# Fitting an antibody to a DUF1540 domain-containing protein

Charged side chains are comfortable in water, so a binder that covers them has to offer something in return. This site on a DUF1540 domain-containing protein mixed acidic and basic residues with small hydrophobic patches, posing a problem of both charge and shape. All structures and binding effects described here were predicted by computation, and none was measured.

The target sequence: MPRLKCGVDTCTYWHEQYCVRDGILVKGETALSEAETKCSSYRFGDRKATDRSYKFEIGKIGDPKFLDVNCEAVYCVYNKRRICHAEDIKIDGSRARRSSETFCSSFDLKKSSV

The starting antibody Fv: VH: QVQLVQSGAEVKKPGSSVKVSCKASGGTSRHKSIHWVRQAPGQGLEWMGEIYPSMDDADYNQRFKGRVTITADESTSTAYMELSSLRSEDTAVYYCARSELLPDMGLRFIWGQGTLVTVSS VL: DIVMTQTPLSLSVTPGQPASISCRSSQSLDLGVGHTQVHWYLQKPGQSPQLLIYEVSNRASGVPDRFSGSGSGTDFTLKISRVEAEDVGVYYCMQSLLTPWTFGQGTKLEIK

The two are predicted to dock like this:
């Protein structure tokens, strides 16, 4: 389960550089660069929301830094069977208004070798 | 073990819609996706789409051009596939399948029993 | 879409003889470090498809060792070292690298 930092401050699930969702889906099956990825779990909103309890506090009800990252970017080195296995990842797209303006800045392209 | 139980056979008229259910027993992981695959009589297998139920996020085969909608209800462990604007060529057995991510296996499908949908005037 | 092409589409085999089914993809499915997302299914008459081989060469639980898979790039093969009567049905290759996930056309295996 990766530690996630999120720079997408326009997302309703963004909280102090963390995501308060229980999990996310990163899209970009054919991505060969970070710019071709996106967080499809992004939801535009100026009000904070959570999949977790409304009494959320950092470090008290689960650790918001770690969450499930499903990933369709199969050419990323951290992608194994459509799950992200990185220790740390970052989702970026400050001031995004839609998911297509977000991206996984931790994307790293697999080498096509044995 | 996980079992997938689908709703019963249906007979539909062209232009109508069908909604097939797929209930998982023993399902425990939010990471698992539910897939829909169909098979016309005497034909091969065709992937229709998938859903990640915990994120309510679905992907579709473009062949169906927005006629398919896949949804899930986590509280009942049930996934649904709705196919609209039915045509006679949509007559098929519709399977749900649950992917499992195992340490020594990639995506493995556990298949439902199938649901025959017949479209006839 | 990635096209998976099986040959032959029909195969008639004397019991005890070997069989071989080929599957070719329209583009390379290599990931460089294993876990190539090519799988083989058997659909026996009146049944749901059942997994035989996953990720090119790994037998699923309960599958006899007379079944083996191999291949890389665009070319993949399922082999049955000695065909038995219970092996009749339709064999499908399938790729799960990119959506839509696609199946080969199927190879019907019959006993002669």
């Amino acid at each position: 389960m990766p530690r996630l930092k999120c720079g997408v401050d326009t997302c309703t699930y963004w909280h102090e550089q963390y995501c308060v969702r229980d999990g996310i889906l990163v899209k970009g099956e054919t991505a060969l660069s970070e710019a071709e990825t996106k967080c499809s779990s992004y939801r535009f909103g100026d009000r904070k929301a959570t999949d977790r309890s409304y009494k959320f506090e950092i470090g008290k009800i689960g650790d918001p830094k770690f969450l499930d990252v499903n990933c369709e970017a199969v050419y990323c080195v951290y992608n194994k069977r459509r799950i992200c296995h990185a220790e740390d990842i970052k989702i970026d797209g400050s001031r995004a208004r839609r998911s297509s303006e977000t991206f996984c800045s931790s994307f790293d392209l697999k080498k096509s070798s044995v | 073990q996980v079992q997938l139980v689908q709703s019963g056979a249906e007979v539909k008229k062209p232009g109508s819609s069908v909604k097939v259910s797929c209930k998982a027993s023993g399902g425990t992981s939010r990471h698992k996706s539910i897939h829909w695959v169909r098979q016309a009589p005497g034909q091969g297998l065709e992937w229709m789409g998938e859903i990640y139920p915990s994120m309510d996020d679905a992907d579709y085969n473009q062949r169906f051009k927005g006629r398919v909608t896949i949804t899930a209800d986590e509280s009942t462990s049930t996934a649904y596939m709705e196919l609209s604007s039915l045509r006679s060529e949509d007559t098929a057995v519709y399977y749900c399948a649950r992917s499992e991510l195992l340490p020594d296996m990639g995506l493995r499908f556990i298949w439902g029993q199938g649901t025959l949908v017949t479209v006839s005037s | 879409d990635i096209v998976m092409t099986q040959t032959p589409l029909s195969l008639s085999v004397t019991p005890g003889q070997p069989a071989s089914i080929s599957c070719r993809s329209s583009q390379s499915l290599d990931l460089g470090v294993g876990h190539t997302q090519v799988h083989w299914y058997l659909q026996k008459p009146g049944q749901s498809p059942q997994l035989l081989i996953y990720e090119v060469s790994n037998r699923a639980s309960g599958v006899p060792d007379r079944f083996s898979g191999s291949g890389s790039g665009t070319d993949f093969t399922l082999k049955i070292s000695r065909v038995e009567a219970e092996d009749v049905g339709v064999y499908y290759c399938m790729q799960s690298l990119l959506t839509p996930w696609t199946f080969g056309q199927g190879t019907k295996l019959e006993i002669k």

HC and LC mark the antibody's heavy and light chains, with residues numbered sequentially along each. Every variant was made from the best design so far, the incumbent, and compared with it.

## HC L101Y

I'd call HC L101Y neutral for predicted binding. Leucine at this CDR-H3 position rested against the target's Arg81, and tyrosine did the same, finding no new partner for its ring or hydroxyl. The starting design remained the incumbent.

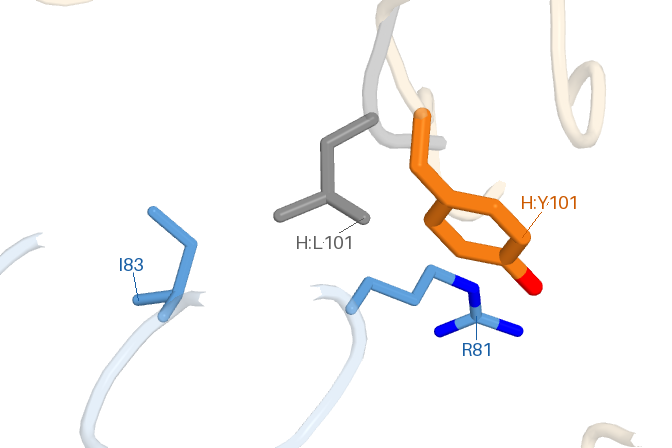
HC L101Y near target Arg81 and Ile83, with the old side chain in gray, the new one in orange and target residues in blue. The close-ups each come from a single predicted structure, whose polar contacts are dashed; the discussion ignores those that don't recur across predictions.

## LC L98I

The affinity prediction for LC L98I was a decline from the incumbent. In CDR-L3, leucine lay against the target's Glu29, whereas the isoleucine variant could not be placed reliably. Isoleucine branches closer to the backbone, so this position may be sensitive to shape.

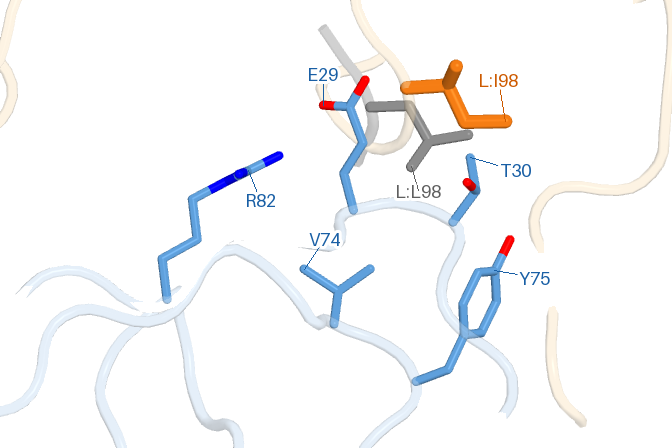
LC L98I with target Glu29, Val74, Tyr75 and Arg82.

## LC E55D

With LC E55D, the antibody was expected to bind about as strongly as before. Glutamate in CDR-L2 both leaned on the target's Arg81 and formed a salt bridge with it. The shorter aspartate kept only the bridge, which apparently sufficed.

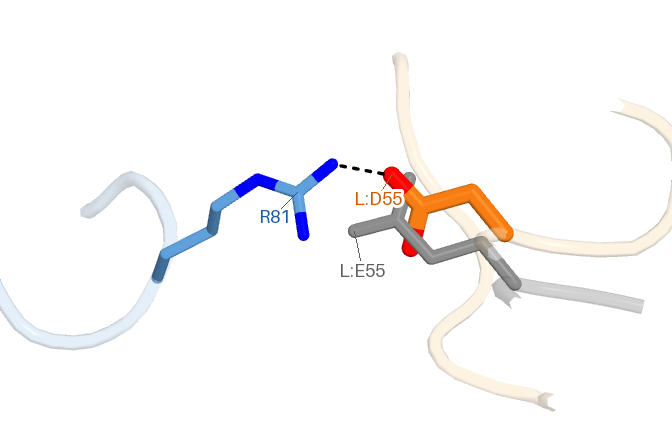
LC E55D beside target Arg81.

## HC M105G

What HC M105G did to modelled binding was leave it much as it was. This residue hydrogen-bonded to the target's Arg81 through its backbone, which glycine could also do. Elsewhere, LC Leu31 lost contact with target Tyr75 at no evident cost.

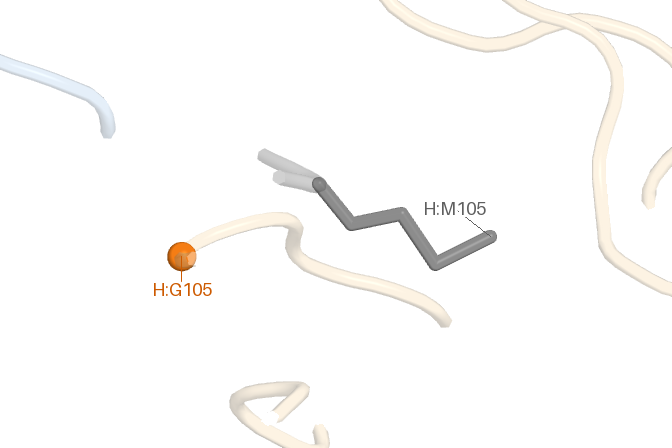
HC M105G, with the old binder laid onto the new pose.

## HC L102E

I'd call HC L102E a draw in predicted binding. Neither leucine nor glutamate made lasting contact with the target, which probably explains why adding a charge mattered so little.

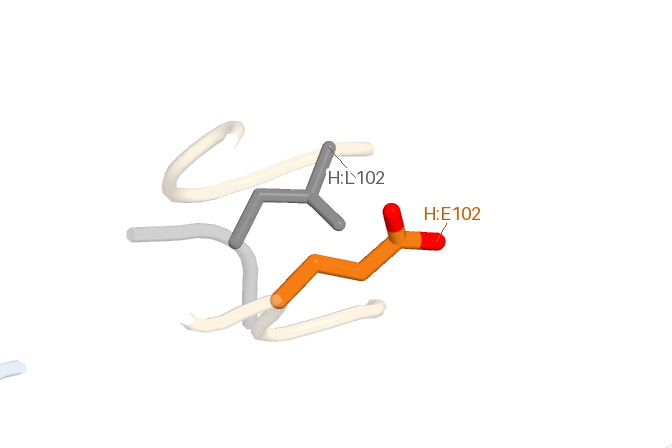
HC L102E, with no target residue close enough to be drawn.

## LC H35Y

For LC H35Y, computed affinity improved on the incumbent. Histidine in CDR-L1 touched the target's Lys80, while tyrosine reached both Lys80 and Arg81. Lysine and arginine carry their charges on long hydrocarbon stems, and the larger ring plausibly covered these better. This variant became the incumbent.

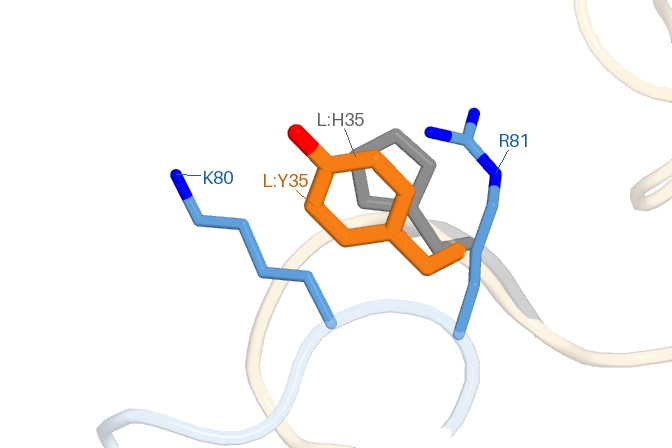
LC H35Y beside target Lys80 and Arg81.

## HC Y52E and HC D57L

Given HC Y52E and HC D57L together, the antibody was predicted to bind far less strongly. In CDR-H2, Tyr52 had covered the target's Leu25 and Asn70. HC Asp57 had touched target Leu25, formed a salt bridge with Lys27 and hydrogen-bonded to Ser40.

No trustworthy bound arrangement emerged for the variant. Putting a charge beside a hydrophobic residue and removing a salt bridge could each have hurt, but their effects could not be separated.

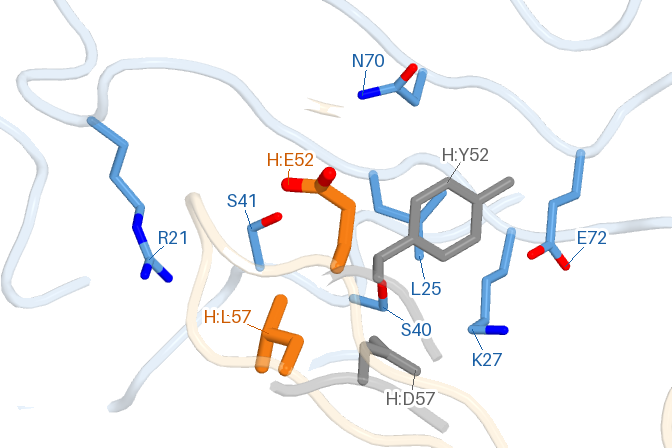
HC Y52E and HC D57L with target Leu25, Lys27, Ser40 and Asn70.

## HC L107I

HC L107I left predicted binding about where it was. Isoleucine settled against the target's Arg81, where leucine had had no stable partner, but HC His31 lost its packing against target Asp22. The gain and loss may have cancelled.

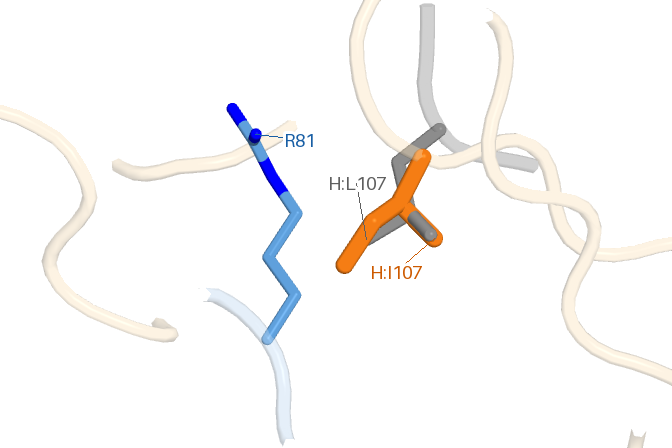
HC L107I beside target Arg81.

## LC T99H

I'd call LC T99H neutral for modelled binding. Histidine preserved threonine's packing and backbone hydrogen bond with the target's Glu29, but gave up the side-chain hydrogen bond. That bond therefore seemed dispensable, though threonine stayed in the incumbent.

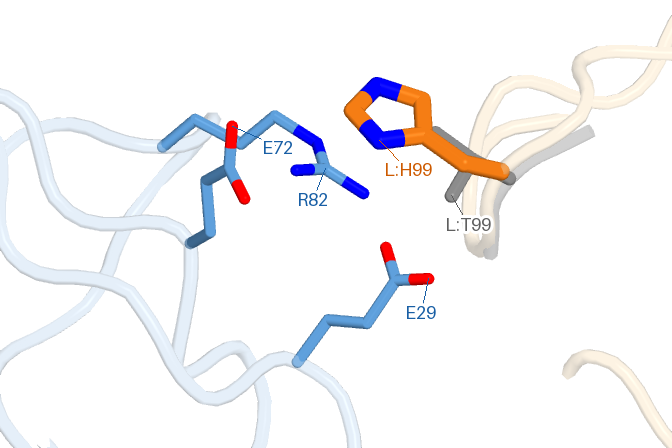
LC T99H with target Glu29, Glu72 and Arg82.

## HC S54A and LC L31W

Predicted affinity for HC S54A with LC L31W showed no real departure from the incumbent. Serine and alanine alike only grazed the target's Arg21. Tryptophan kept leucine's contact with target Tyr75 and extended to Lys110 and Ser112. The contacts did not explain why this wider footprint brought no benefit, and neither replacement was kept.

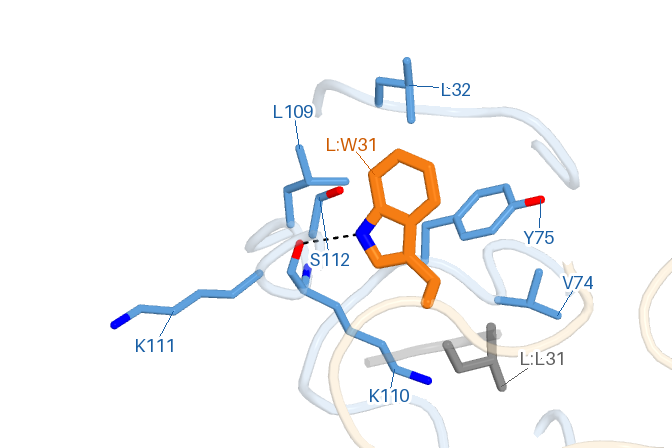
LC L31W with target Val74, Tyr75, Lys110 and Ser112.

## HC D59L

With HC D59L, the antibody was expected to bind less strongly. Aspartate had formed a salt bridge with the target's Lys27 while sitting near the like charge of Glu72. The leucine variant's placement was uncertain, but a greasy side chain may be a poor neighbor for charged groups that favor water.

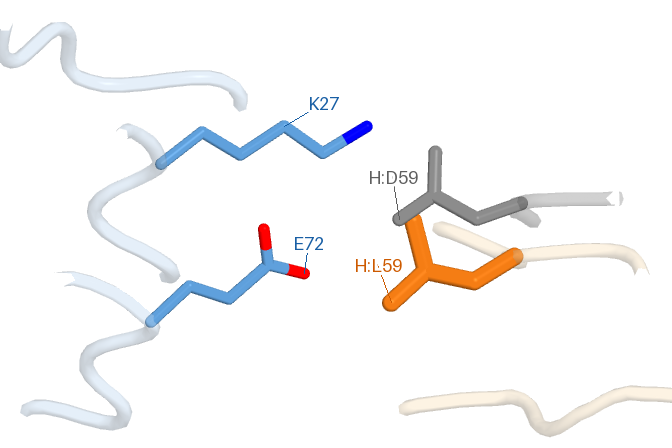
HC D59L near target Lys27 and Glu72.

## HC D59S

HC D59S did little to computed binding. Serine gave up the bridge to the target's Lys27 and merely brushed Glu72. HC Arg30 also lost its salt bridge to target Asp22, and LC Glu55 its packing against target Arg81.

Relief from repulsion by Glu72 may have offset these losses. Since leucine also removed the charge yet fared worse, small size or polarity seemed to matter more here than charge. The incumbent kept aspartate.

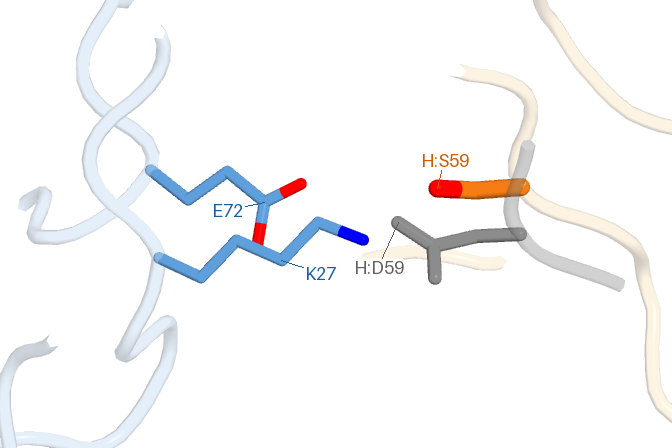
HC D59S near target Lys27 and Glu72.

## HC M55Y

I'd call HC M55Y a winner for predicted binding. Methionine in CDR-H2 had lain on Ile24 and Leu25, in a strand of the target. Tyrosine covered those along with Gly23 and Asn70, and hydrogen-bonded to Asn70 and the backbone of Ile24. A flat, rigid ring plausibly suited this strand surface better than a flexible chain. The replacement joined LC H35Y in the incumbent.

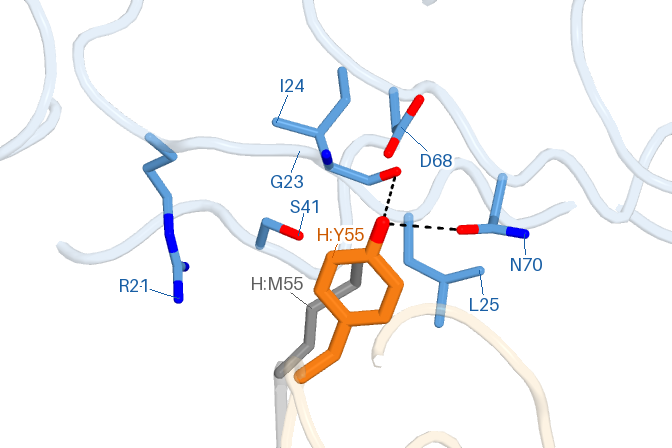
HC M55Y with target Gly23, Ile24, Leu25 and Asn70.

## HC S54D

The affinity prediction for HC S54D was roughly level with the incumbent. Serine had no persistent contact in this background, and aspartate only skimmed the target's Arg21. Despite their opposite charges, no salt bridge formed.

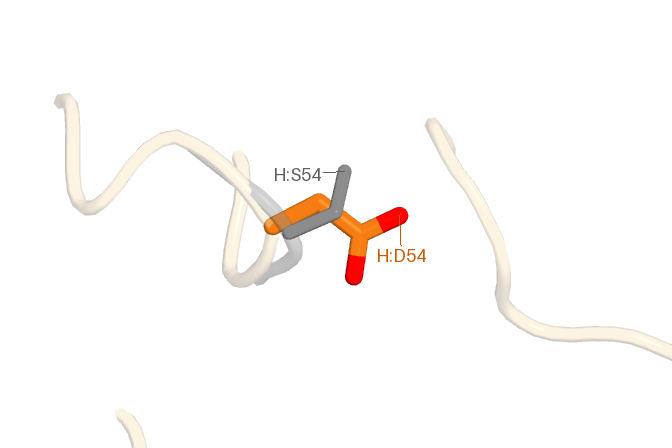
A close-up of HC S54D.

## LC L98W

Carrying LC L98W, the antibody was predicted to bind far less strongly. Tryptophan retained leucine's contact with the target's Glu29 and added Val74 and Tyr75. LC Leu31 also gained contact with target Val74, and LC Val33 with target Lys110.

These additions did not explain the decline. Together with the isoleucine result, it suggested that leucine's particular shape mattered more than the amount of surface touched.

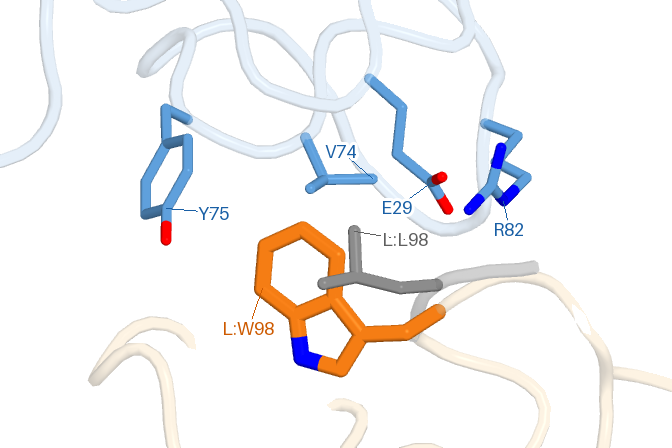
LC L98W with target Glu29, Val74, Tyr75 and Arg82.

## HC Y55F and LC V33D

What HC Y55F and LC V33D together did to modelled binding was strengthen it. Phenylalanine lost tyrosine's hydrogen bonds and its contact with the target's Asn70, but stayed on Gly23, Ile24 and Leu25, reached Arg21 and made a backbone hydrogen bond to Arg43. In CDR-L1, where valine had lacked a regular partner, aspartate formed a salt bridge with target Lys110.

Elsewhere, HC His31 gained a hydrogen bond to target Asp22 and contact with Gly23, and HC Ser54 gained a backbone hydrogen bond to target Arg21. Neither replacement could be credited alone, and both entered the incumbent.

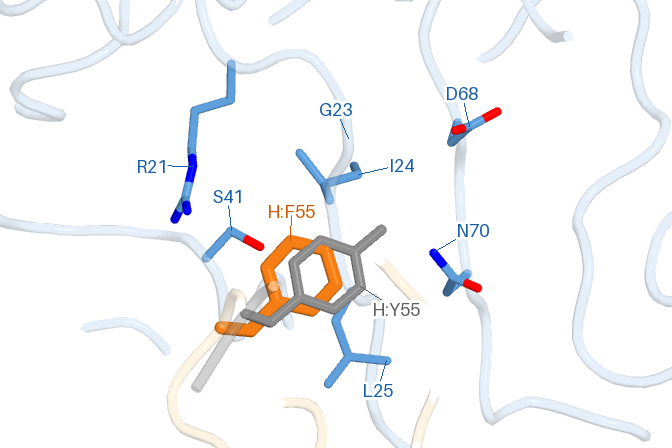
HC Y55F with target Arg21, Gly23, Ile24 and Leu25.

## LC D33K

I'd call LC D33K a loser for predicted binding. The salt bridge to the target's Lys110 disappeared, and lysine found no lasting contact in its place. LC Glu55 regained its packing against target Arg81, without making up the difference. The result suggested a preference for negative over positive charge here, and aspartate stayed.

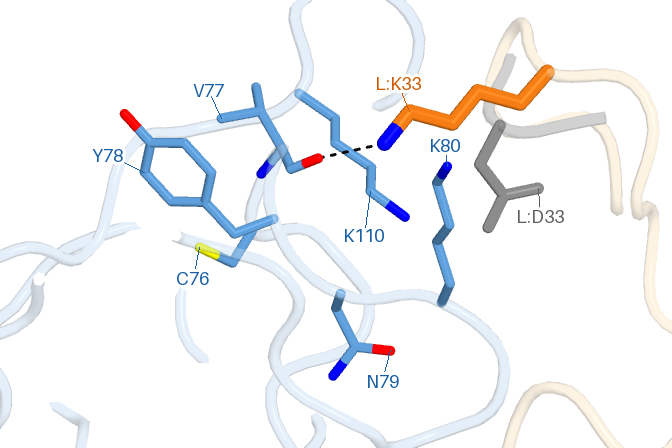
LC D33K with target Asn79, Lys80 and Lys110.

## What this target wants from a binder

The best design carried HC M55F, LC V33D and LC H35Y relative to the start. It ranked far above the starting antibody in predicted binding, and its interface was modelled with confidence.

Its sequence: VH: QVQLVQSGAEVKKPGSSVKVSCKASGGTSRHKSIHWVRQAPGQGLEWMGEIYPSFDDADYNQRFKGRVTITADESTSTAYMELSSLRSEDTAVYYCARSELLPDMGLRFIWGQGTLVTVSS VL: DIVMTQTPLSLSVTPGQPASISCRSSQSLDLGDGYTQVHWYLQKPGQSPQLLIYEVSNRASGVPDRFSGSGSGTDFTLKISRVEAEDVGVYYCMQSLLTPWTFGQGTKLEIK

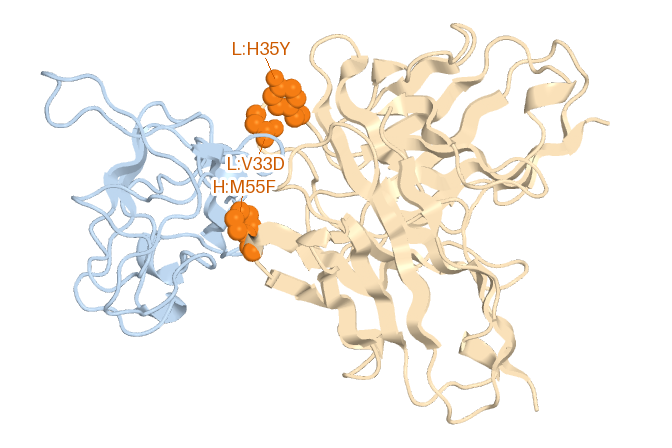
The whole final complex, with the target in pale blue, the binder in pale orange and side chains that differ from the start as orange spheres.

On the heavy chain, the predictions favored an aromatic ring at position 55, over the target's strand from Gly23 to Leu25, with no apparent need for a hydroxyl. They also favored keeping HC Tyr52 and Asp57, tested only as a pair, and a small polar residue at HC 59.

On the light chain, they favored tyrosine at 35 against target Lys80 and Arg81, an acid at 33 facing target Lys110, and leucine at 98 beside target Glu29. Either acid at LC 55 served to pair with target Arg81, and the CDR-H3 positions tried were tolerant.

The changes to avoid, by these predictions, were isoleucine and especially tryptophan at LC 98, leucine at HC 59, lysine at LC 33, and the combined loss of the ring at HC 52 and the acid at HC 57.